Designing a minibinder for YqxD

The target is YqxD, a UPF0178 family protein from Marinococcus; the sequence used may be one domain of it. Its site is mostly helical, with some loop residues, and mixes acidic side chains with nonpolar and aromatic ones.

Target sequence: MTKKEPTVYVDADACPHKETIDTWGADKNMAIVFVASSAHASNKMYEAETVMVENEPEAADMYIWNHVSAGDLVIADDHGLAAIALEKGASVLSFRGKRWKKGDEEWLLAGRYAGVLAKQGKQRVKGPKAISPEERQRFFEGLKVFETGDSASKW

Starting binder, 88 residues: SNSEEILILLFILRIIFRRSGGSDSLKEMEEFADSNPDELREVIIERLKESGISDKNYKFLVRALNSFSDEVIEEFKPVLKEIVKENR

Backbone model:
Amino acid sequence: MTKKEPTVYVDADACPHKETIDTWGADKNMAIVFVASSAHASNKMYEAETVMVENEPEAADMYIWNHVSAGDLVIADDHGLAAIALEKGASVLSFRGKRWKKGDEEWLLAGRYAGVLAKQGKQRVKGPKAISPEERQRFFEGLKVFETGDSASKW
Amino acid sequence: SNSEEILILLFILRIIFRRSGGSDSLKEMEEFADSNPDELREVIIERLKESGISDKNYKFLVRALNSFSDEVIEEFKPVLKEIVKENR
């Protein structure tokens, strides 16, 4: 009764894997939420739910932070969001396939102190930076590990 | 532990820094780092309002900040001082 099926929250504005995530979620009957701002809205239709947020840089992070629960998955590259999600008991998978795990909050927080203000709020660069085949495979492997429900031991 | 609240406070500082003139905004807040928790809350809220985030997100963050205990605010003070020192 209290055990909840996980939800996967995706920072969709920057995520290069939306079709992969959508197909995987449909195949595994996984609840997926793409979180997107109006400035980066896509005409592409996915099976997964899309939640539209305000056109401001922090809005997607705040949506995910406000909704994520223990056992959920967050797919995002932002270290601040990653640290908060880990503290709430969620798993975090980066766009390049890094699986952030419980205990990594300390490392993410330390980077926060040193780098929170090092530049004028510079976001991760969007654009044509390609995800390598190895990174794409690592990302997919992260989804596979999460789907087993065994992420506490294998993540 | 107060780790989640401290992370949220850091998120708020990032908003203020990015939107409100960078280190000058943080230096102004540092003047209140030795103030009682209520005064520090009020300065953070004021700077957050001045940042120009949407009313919805402002209200959400203010509600979160007001839910934090004085102990959390006290733990945040040395963190704020360190961040200002590193970003002088």

All structures and binding outcomes here come from calculation, and none from laboratory measurement. Each round alters the binder and is compared with the working design, the best one up to that point.

1. Problem: What do L10Y and R18I do together in the first helix? Solution: Predicted binding is reduced, and both are dropped. Originally, binder Leu10 lies against target Arg112 and Tyr113, and binder Arg18 against target Gly121. The variant cannot be placed reliably on the target, so its contacts offer no explanation, and neither substitution can be singled out.

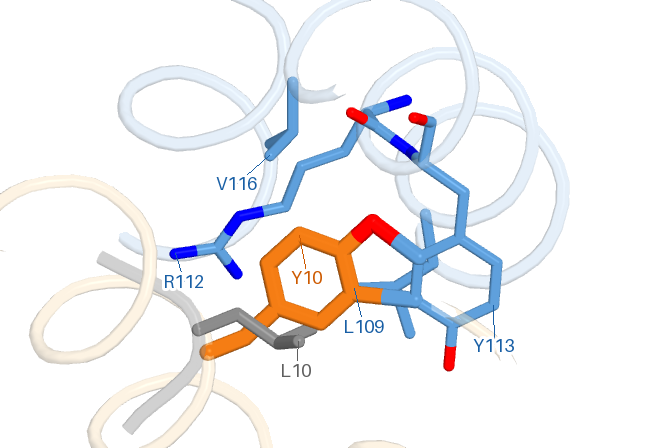
L10Y near target Leu109, Arg112, Tyr113 and Val116, with the old side chain gray, the new one orange and target residues blue. Dashes in these pictures mark polar contacts in a single prediction; some don't hold up in repeat predictions, and the text doesn't count them.

2. Problem: How does the binder respond to S3R in the first helix and N87F in the fifth? Solution: The pair greatly outperforms the start in silico and enters the working design. Ser3 only grazes target Glu87, whereas Arg3 forms salt bridges with target Glu87, Glu105 and Glu106 and rests against Leu109. Binder Asn87 meets target Leu117; Phe87 instead covers Ala114 and Ala118. Matching an acidic cluster and burying nonpolar surface could both help, but their shares are unknown.

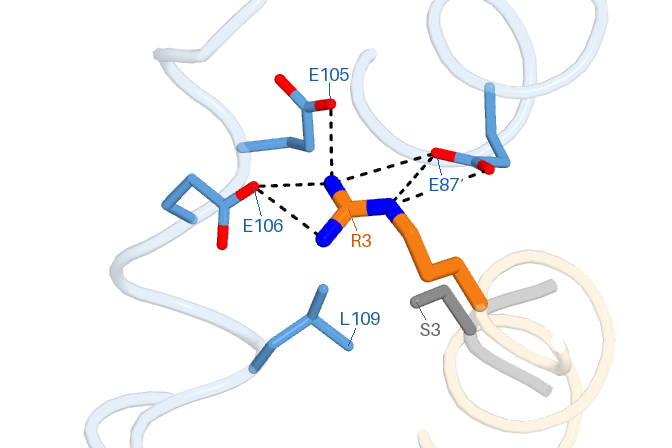
S3R with target Glu87, Glu105, Glu106 and Leu109.

3. Problem: What follows from L7A in the first helix? Solution: The calculation strongly disfavors it, and Leu7 stays. Leucine nestles among target Ala83, Ile84, Glu87, Leu108 and Leu109, while alanine just brushes Ile84 and Leu109. Neighboring binder residues pick up contacts, but the short side chain probably leaves this largely nonpolar patch underfilled.

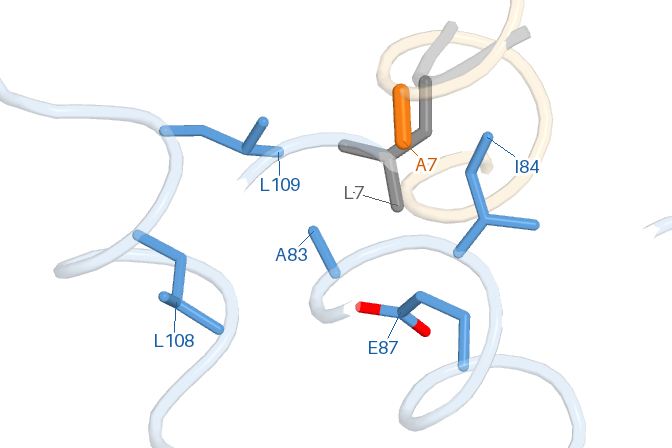
L7A with target Ala83, Ile84, Glu87, Leu108 and Leu109.

4. Problem: What is the effect of F87I in the fifth helix? Solution: Predicted binding is essentially unchanged, so the working design keeps Phe87. Isoleucine retains the contact with target Ala114 and gives up Ala118. An aromatic ring therefore seems unnecessary here.

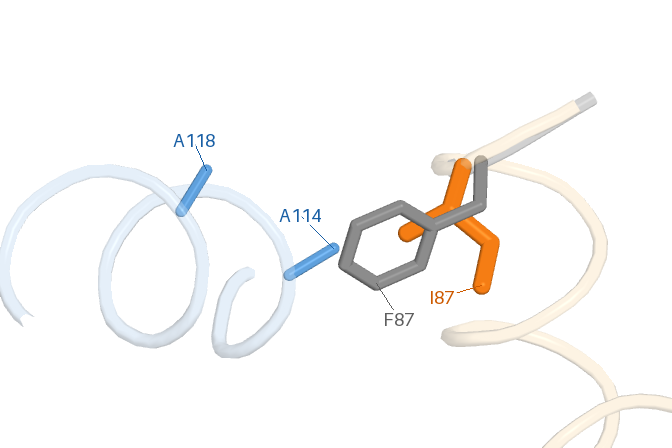
F87I with target Ala114 and Ala118.

5. Problem: How does L26F in the second helix fare? Solution: It is expected to reduce affinity sharply and is discarded. Leu26 lightly touches target Leu117, but Phe26 makes no lasting target contact, and binder Phe17 loses its hold on Leu117. The larger ring may disturb the binder's own packing.

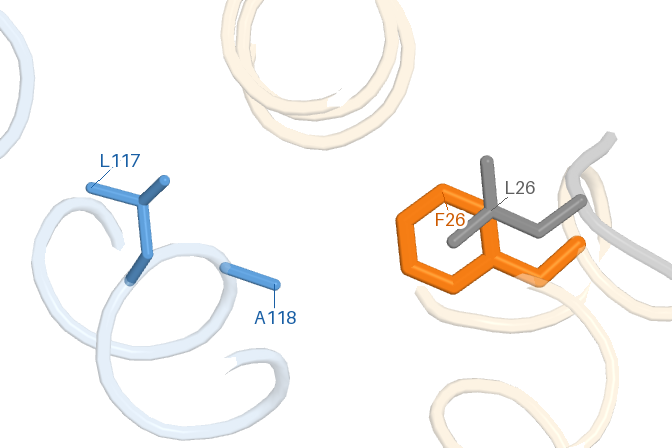
L26F with target Leu117 and Ala118.

6. Problem: What happens with E4L, near the start of the first helix? Solution: Predicted binding is improved, and Leu4 joins the working design. Glu4 forms a salt bridge with target Lys88; leucine gives that up and lies along both Glu87 and Lys88. It may help by covering the hydrocarbon stems of these side chains and by removing a negative charge near acidic Glu87.

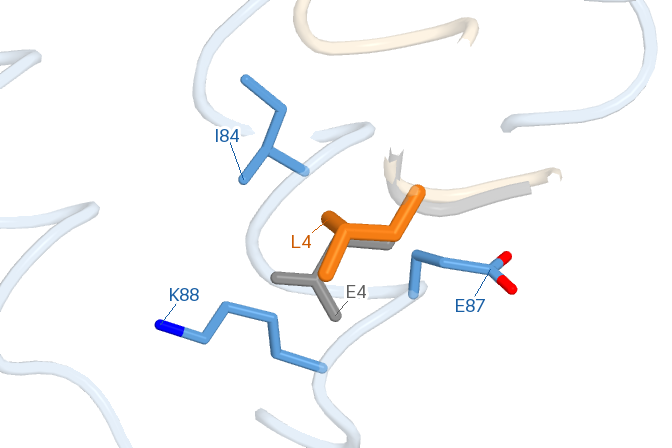
E4L with target Ile84, Glu87 and Lys88.

7. Problem: What does L7M do? Solution: It underperforms by a wide margin in silico and is set aside. Methionine preserves leucine's contacts with target Ala83, Glu87 and Leu109, but trades Ile84 for Glu105. Nonpolar character alone appears insufficient: leucine's branched shape may fit better than a long, flexible chain.

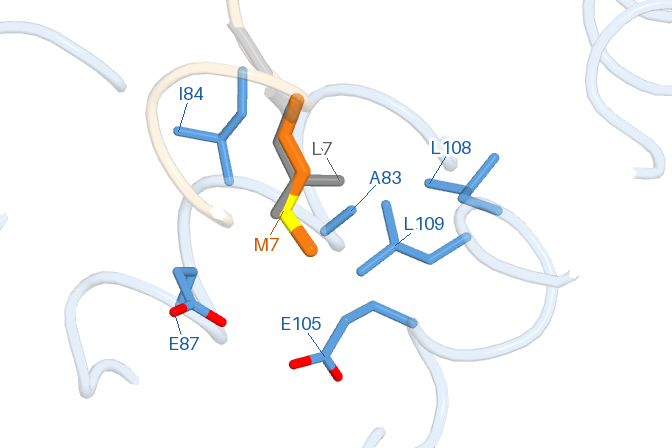
L7M with target Ala83, Ile84, Glu87, Glu105, Leu108 and Leu109.

8. Problem: How does L7A behave now that the binder carries Leu4? Solution: Predicted binding is again greatly reduced, and Leu7 remains. Alanine only skims target Ala83 and Ile84, losing Glu87 and Leu109, while binder Arg14 parts from target Tyr113. The added leucine apparently cannot make up for the missing bulk.

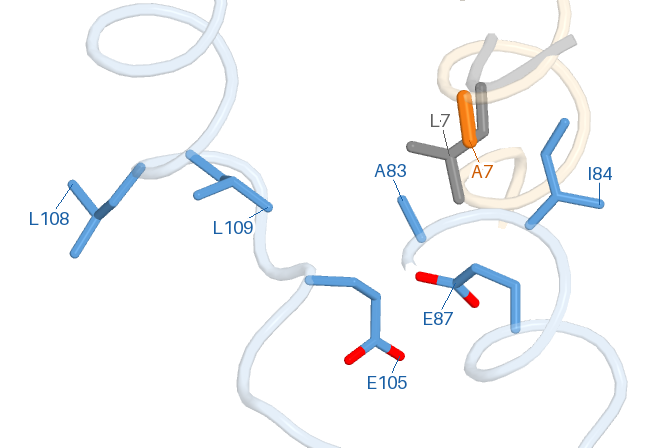
L7A in the Leu4 background, with target Ala83, Ile84, Glu87 and Leu109.

9. Problem: What comes of S54E in a binder loop? Solution: It is heavily disfavored by the calculation, so serine is retained. Ser54 hydrogen-bonds to target Glu56, through the backbone as well as the side chain. The new glutamate keeps the backbone bond and touches target Glu54, but brings its negative charge close to Glu56. Repulsion in place of a hydrogen bond is the likely cost.

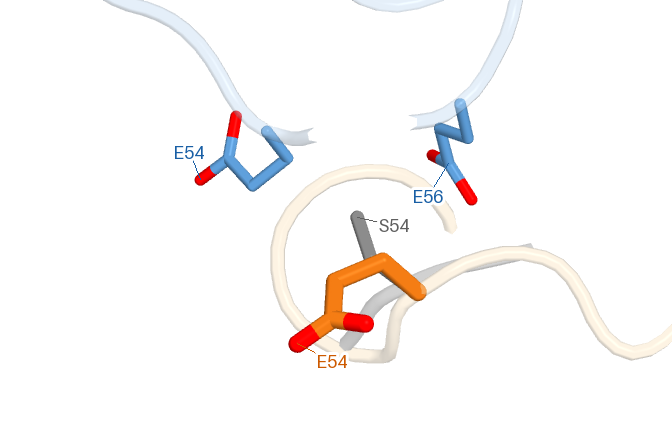
S54E with target Glu54 and Glu56.

10. Problem: What does P78K change in the fifth helix? Solution: A large drop in affinity is expected, and Pro78 stays. Neither residue makes persistent target contact, so local contacts do not explain the result. Elsewhere, binder Arg18 gains a salt bridge with target Glu58, but binder Arg14, Phe17 and Arg19 lose contacts with target Tyr113, Leu117 and Glu56, respectively. The effect may travel through the binder's fold.

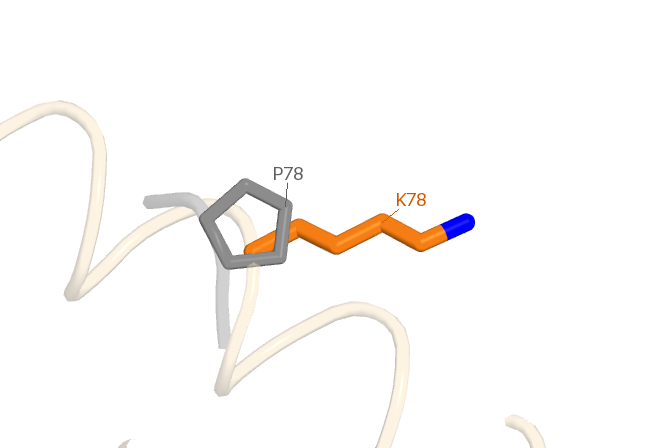
P78K, with no target residue near enough to be drawn.

11. Problem: Where does R19A, in the first helix, leave the binder? Solution: Predicted binding is reduced, and the substitution is not kept. Arg19 forms salt bridges with target Glu56 and Glu58, which alanine cannot do. Binder Arg18 picks up Glu58, but seemingly does not replace the lost charge pairing.

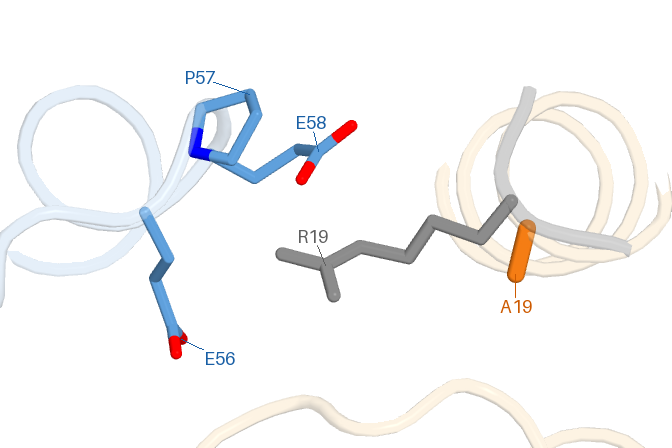
R19A with target Glu56, Pro57 and Glu58.

12. Problem: How do L10M and I15P act together? Solution: The pair underperforms in silico and is left behind. Binder position 10 switches from target Tyr113 to Arg112, and Pro15 lacks the contact Ile15 makes with target Glu58. The binder shifts on the target, and its Arg3 loses salt bridges with target Glu87 and Glu105. Proline may distort the first helix, though its effect is not separated from methionine's.

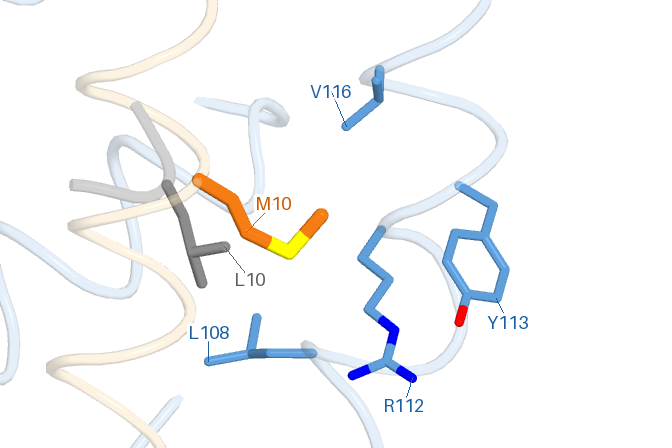
L10M with target Leu108, Arg112, Tyr113 and Val116.

13. Problem: What results from L10I combined with R19P? Solution: The calculation strongly disfavors the combination, and neither is adopted. Ile10 meets target Leu109 in place of Tyr113, while Pro19 forfeits the salt bridges to target Glu56 and Glu58. Losing Arg19 probably contributes, as in round 11; the further penalty could come from isoleucine, proline or both.

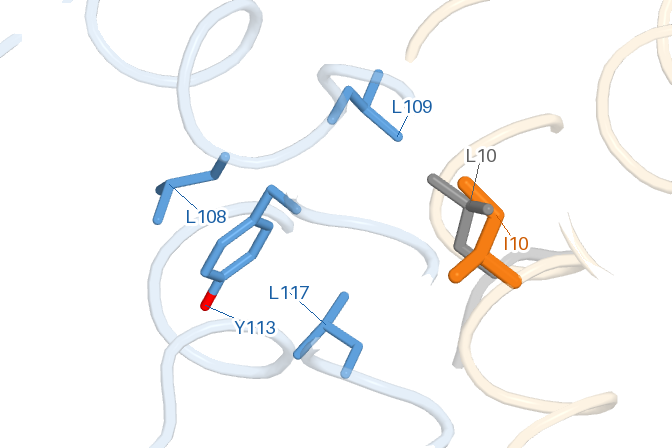
L10I with target Leu108, Leu109, Tyr113 and Leu117.

14. Problem: What is the consequence of L61E in the fourth helix? Solution: It is expected to reduce affinity greatly, so Leu61 is kept. Leucine sits against target Met62 and Trp65. The glutamate variant has no dependable modelled position, leaving its contacts unknown, but a charge plausibly suits this nonpolar surface poorly.

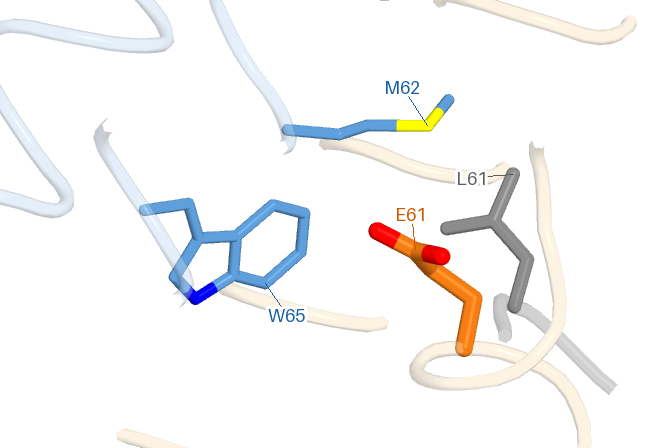
L61E with target Met62 and Trp65.

15. Problem: How does F60S, also in the fourth helix, compare? Solution: Predicted binding is improved, and Ser60 enters the working design. Phe60 leans on target Met62, Trp65 and Asn66, whereas serine makes only glancing contact with Met62 and Asn66. Binder Lys56 also loses a salt bridge to target Glu54. These losses do not explain the gain; perhaps the ring crowds the interface.

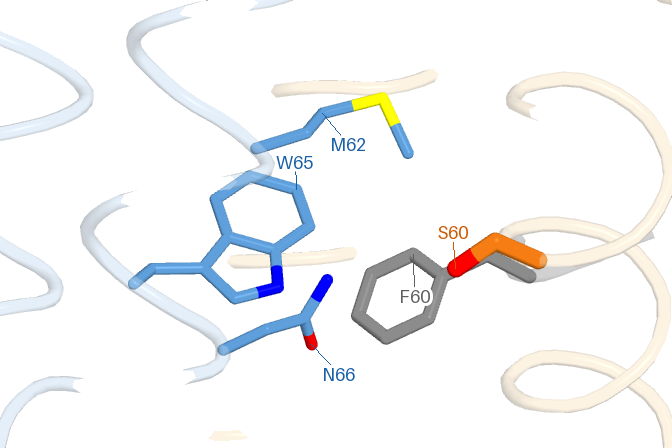
F60S with target Met62, Trp65 and Asn66.

The best design overall carries S3R, E4L, F60S and N87F. It far outperforms the start in silico, and its interface is predicted with confidence.

Final sequence: SNRLEILILLFILRIIFRRSGGSDSLKEMEEFADSNPDELREVIIERLKESGISDKNYKSLVRALNSFSDEVIEEFKPVLKEIVKEFR

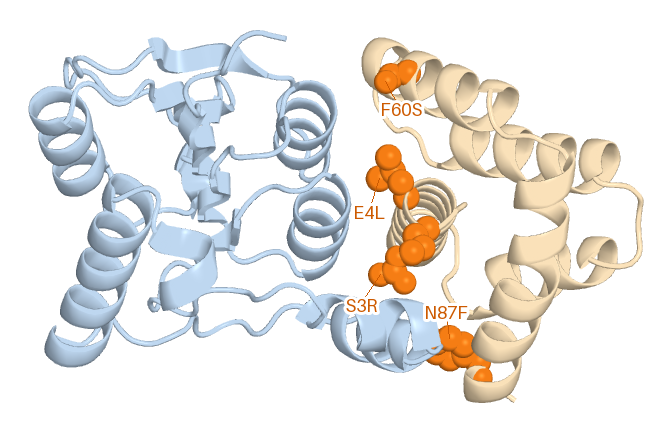
The final complex, with the target pale blue, the binder pale orange and side chains that differ from the start as orange spheres.

What the predictions favor for this target is a helix combining nonpolar side chains with arginines that reach acidic residues. Binder Leu7 suits the patch around target Ala83, Ile84 and Leu109, with Leu4 alongside on target Glu87 and Lys88. Binder Arg19 pairs with target Glu56 and Glu58, and Arg3, introduced together with Phe87, pairs with target Glu87, Glu105 and Glu106. Binder Phe11, against target Met62 and Trp65, and Arg14, bridging to target Asp61 and Asp78, are also part of the modelled interface but are never varied.

Beyond that helix, the calculations favor leucine at binder position 61, small polar serines at 54 and 60, and phenylalanine or isoleucine about equally at 87. They argue against shrinking or reshaping Leu7, removing Arg19, or placing glutamate at 54 or 61. Both variants with a proline in the first helix fare worse, though each also changes Leu10. Finally, binder Leu26 and Pro78 appear worth preserving despite having little or no contact with the target.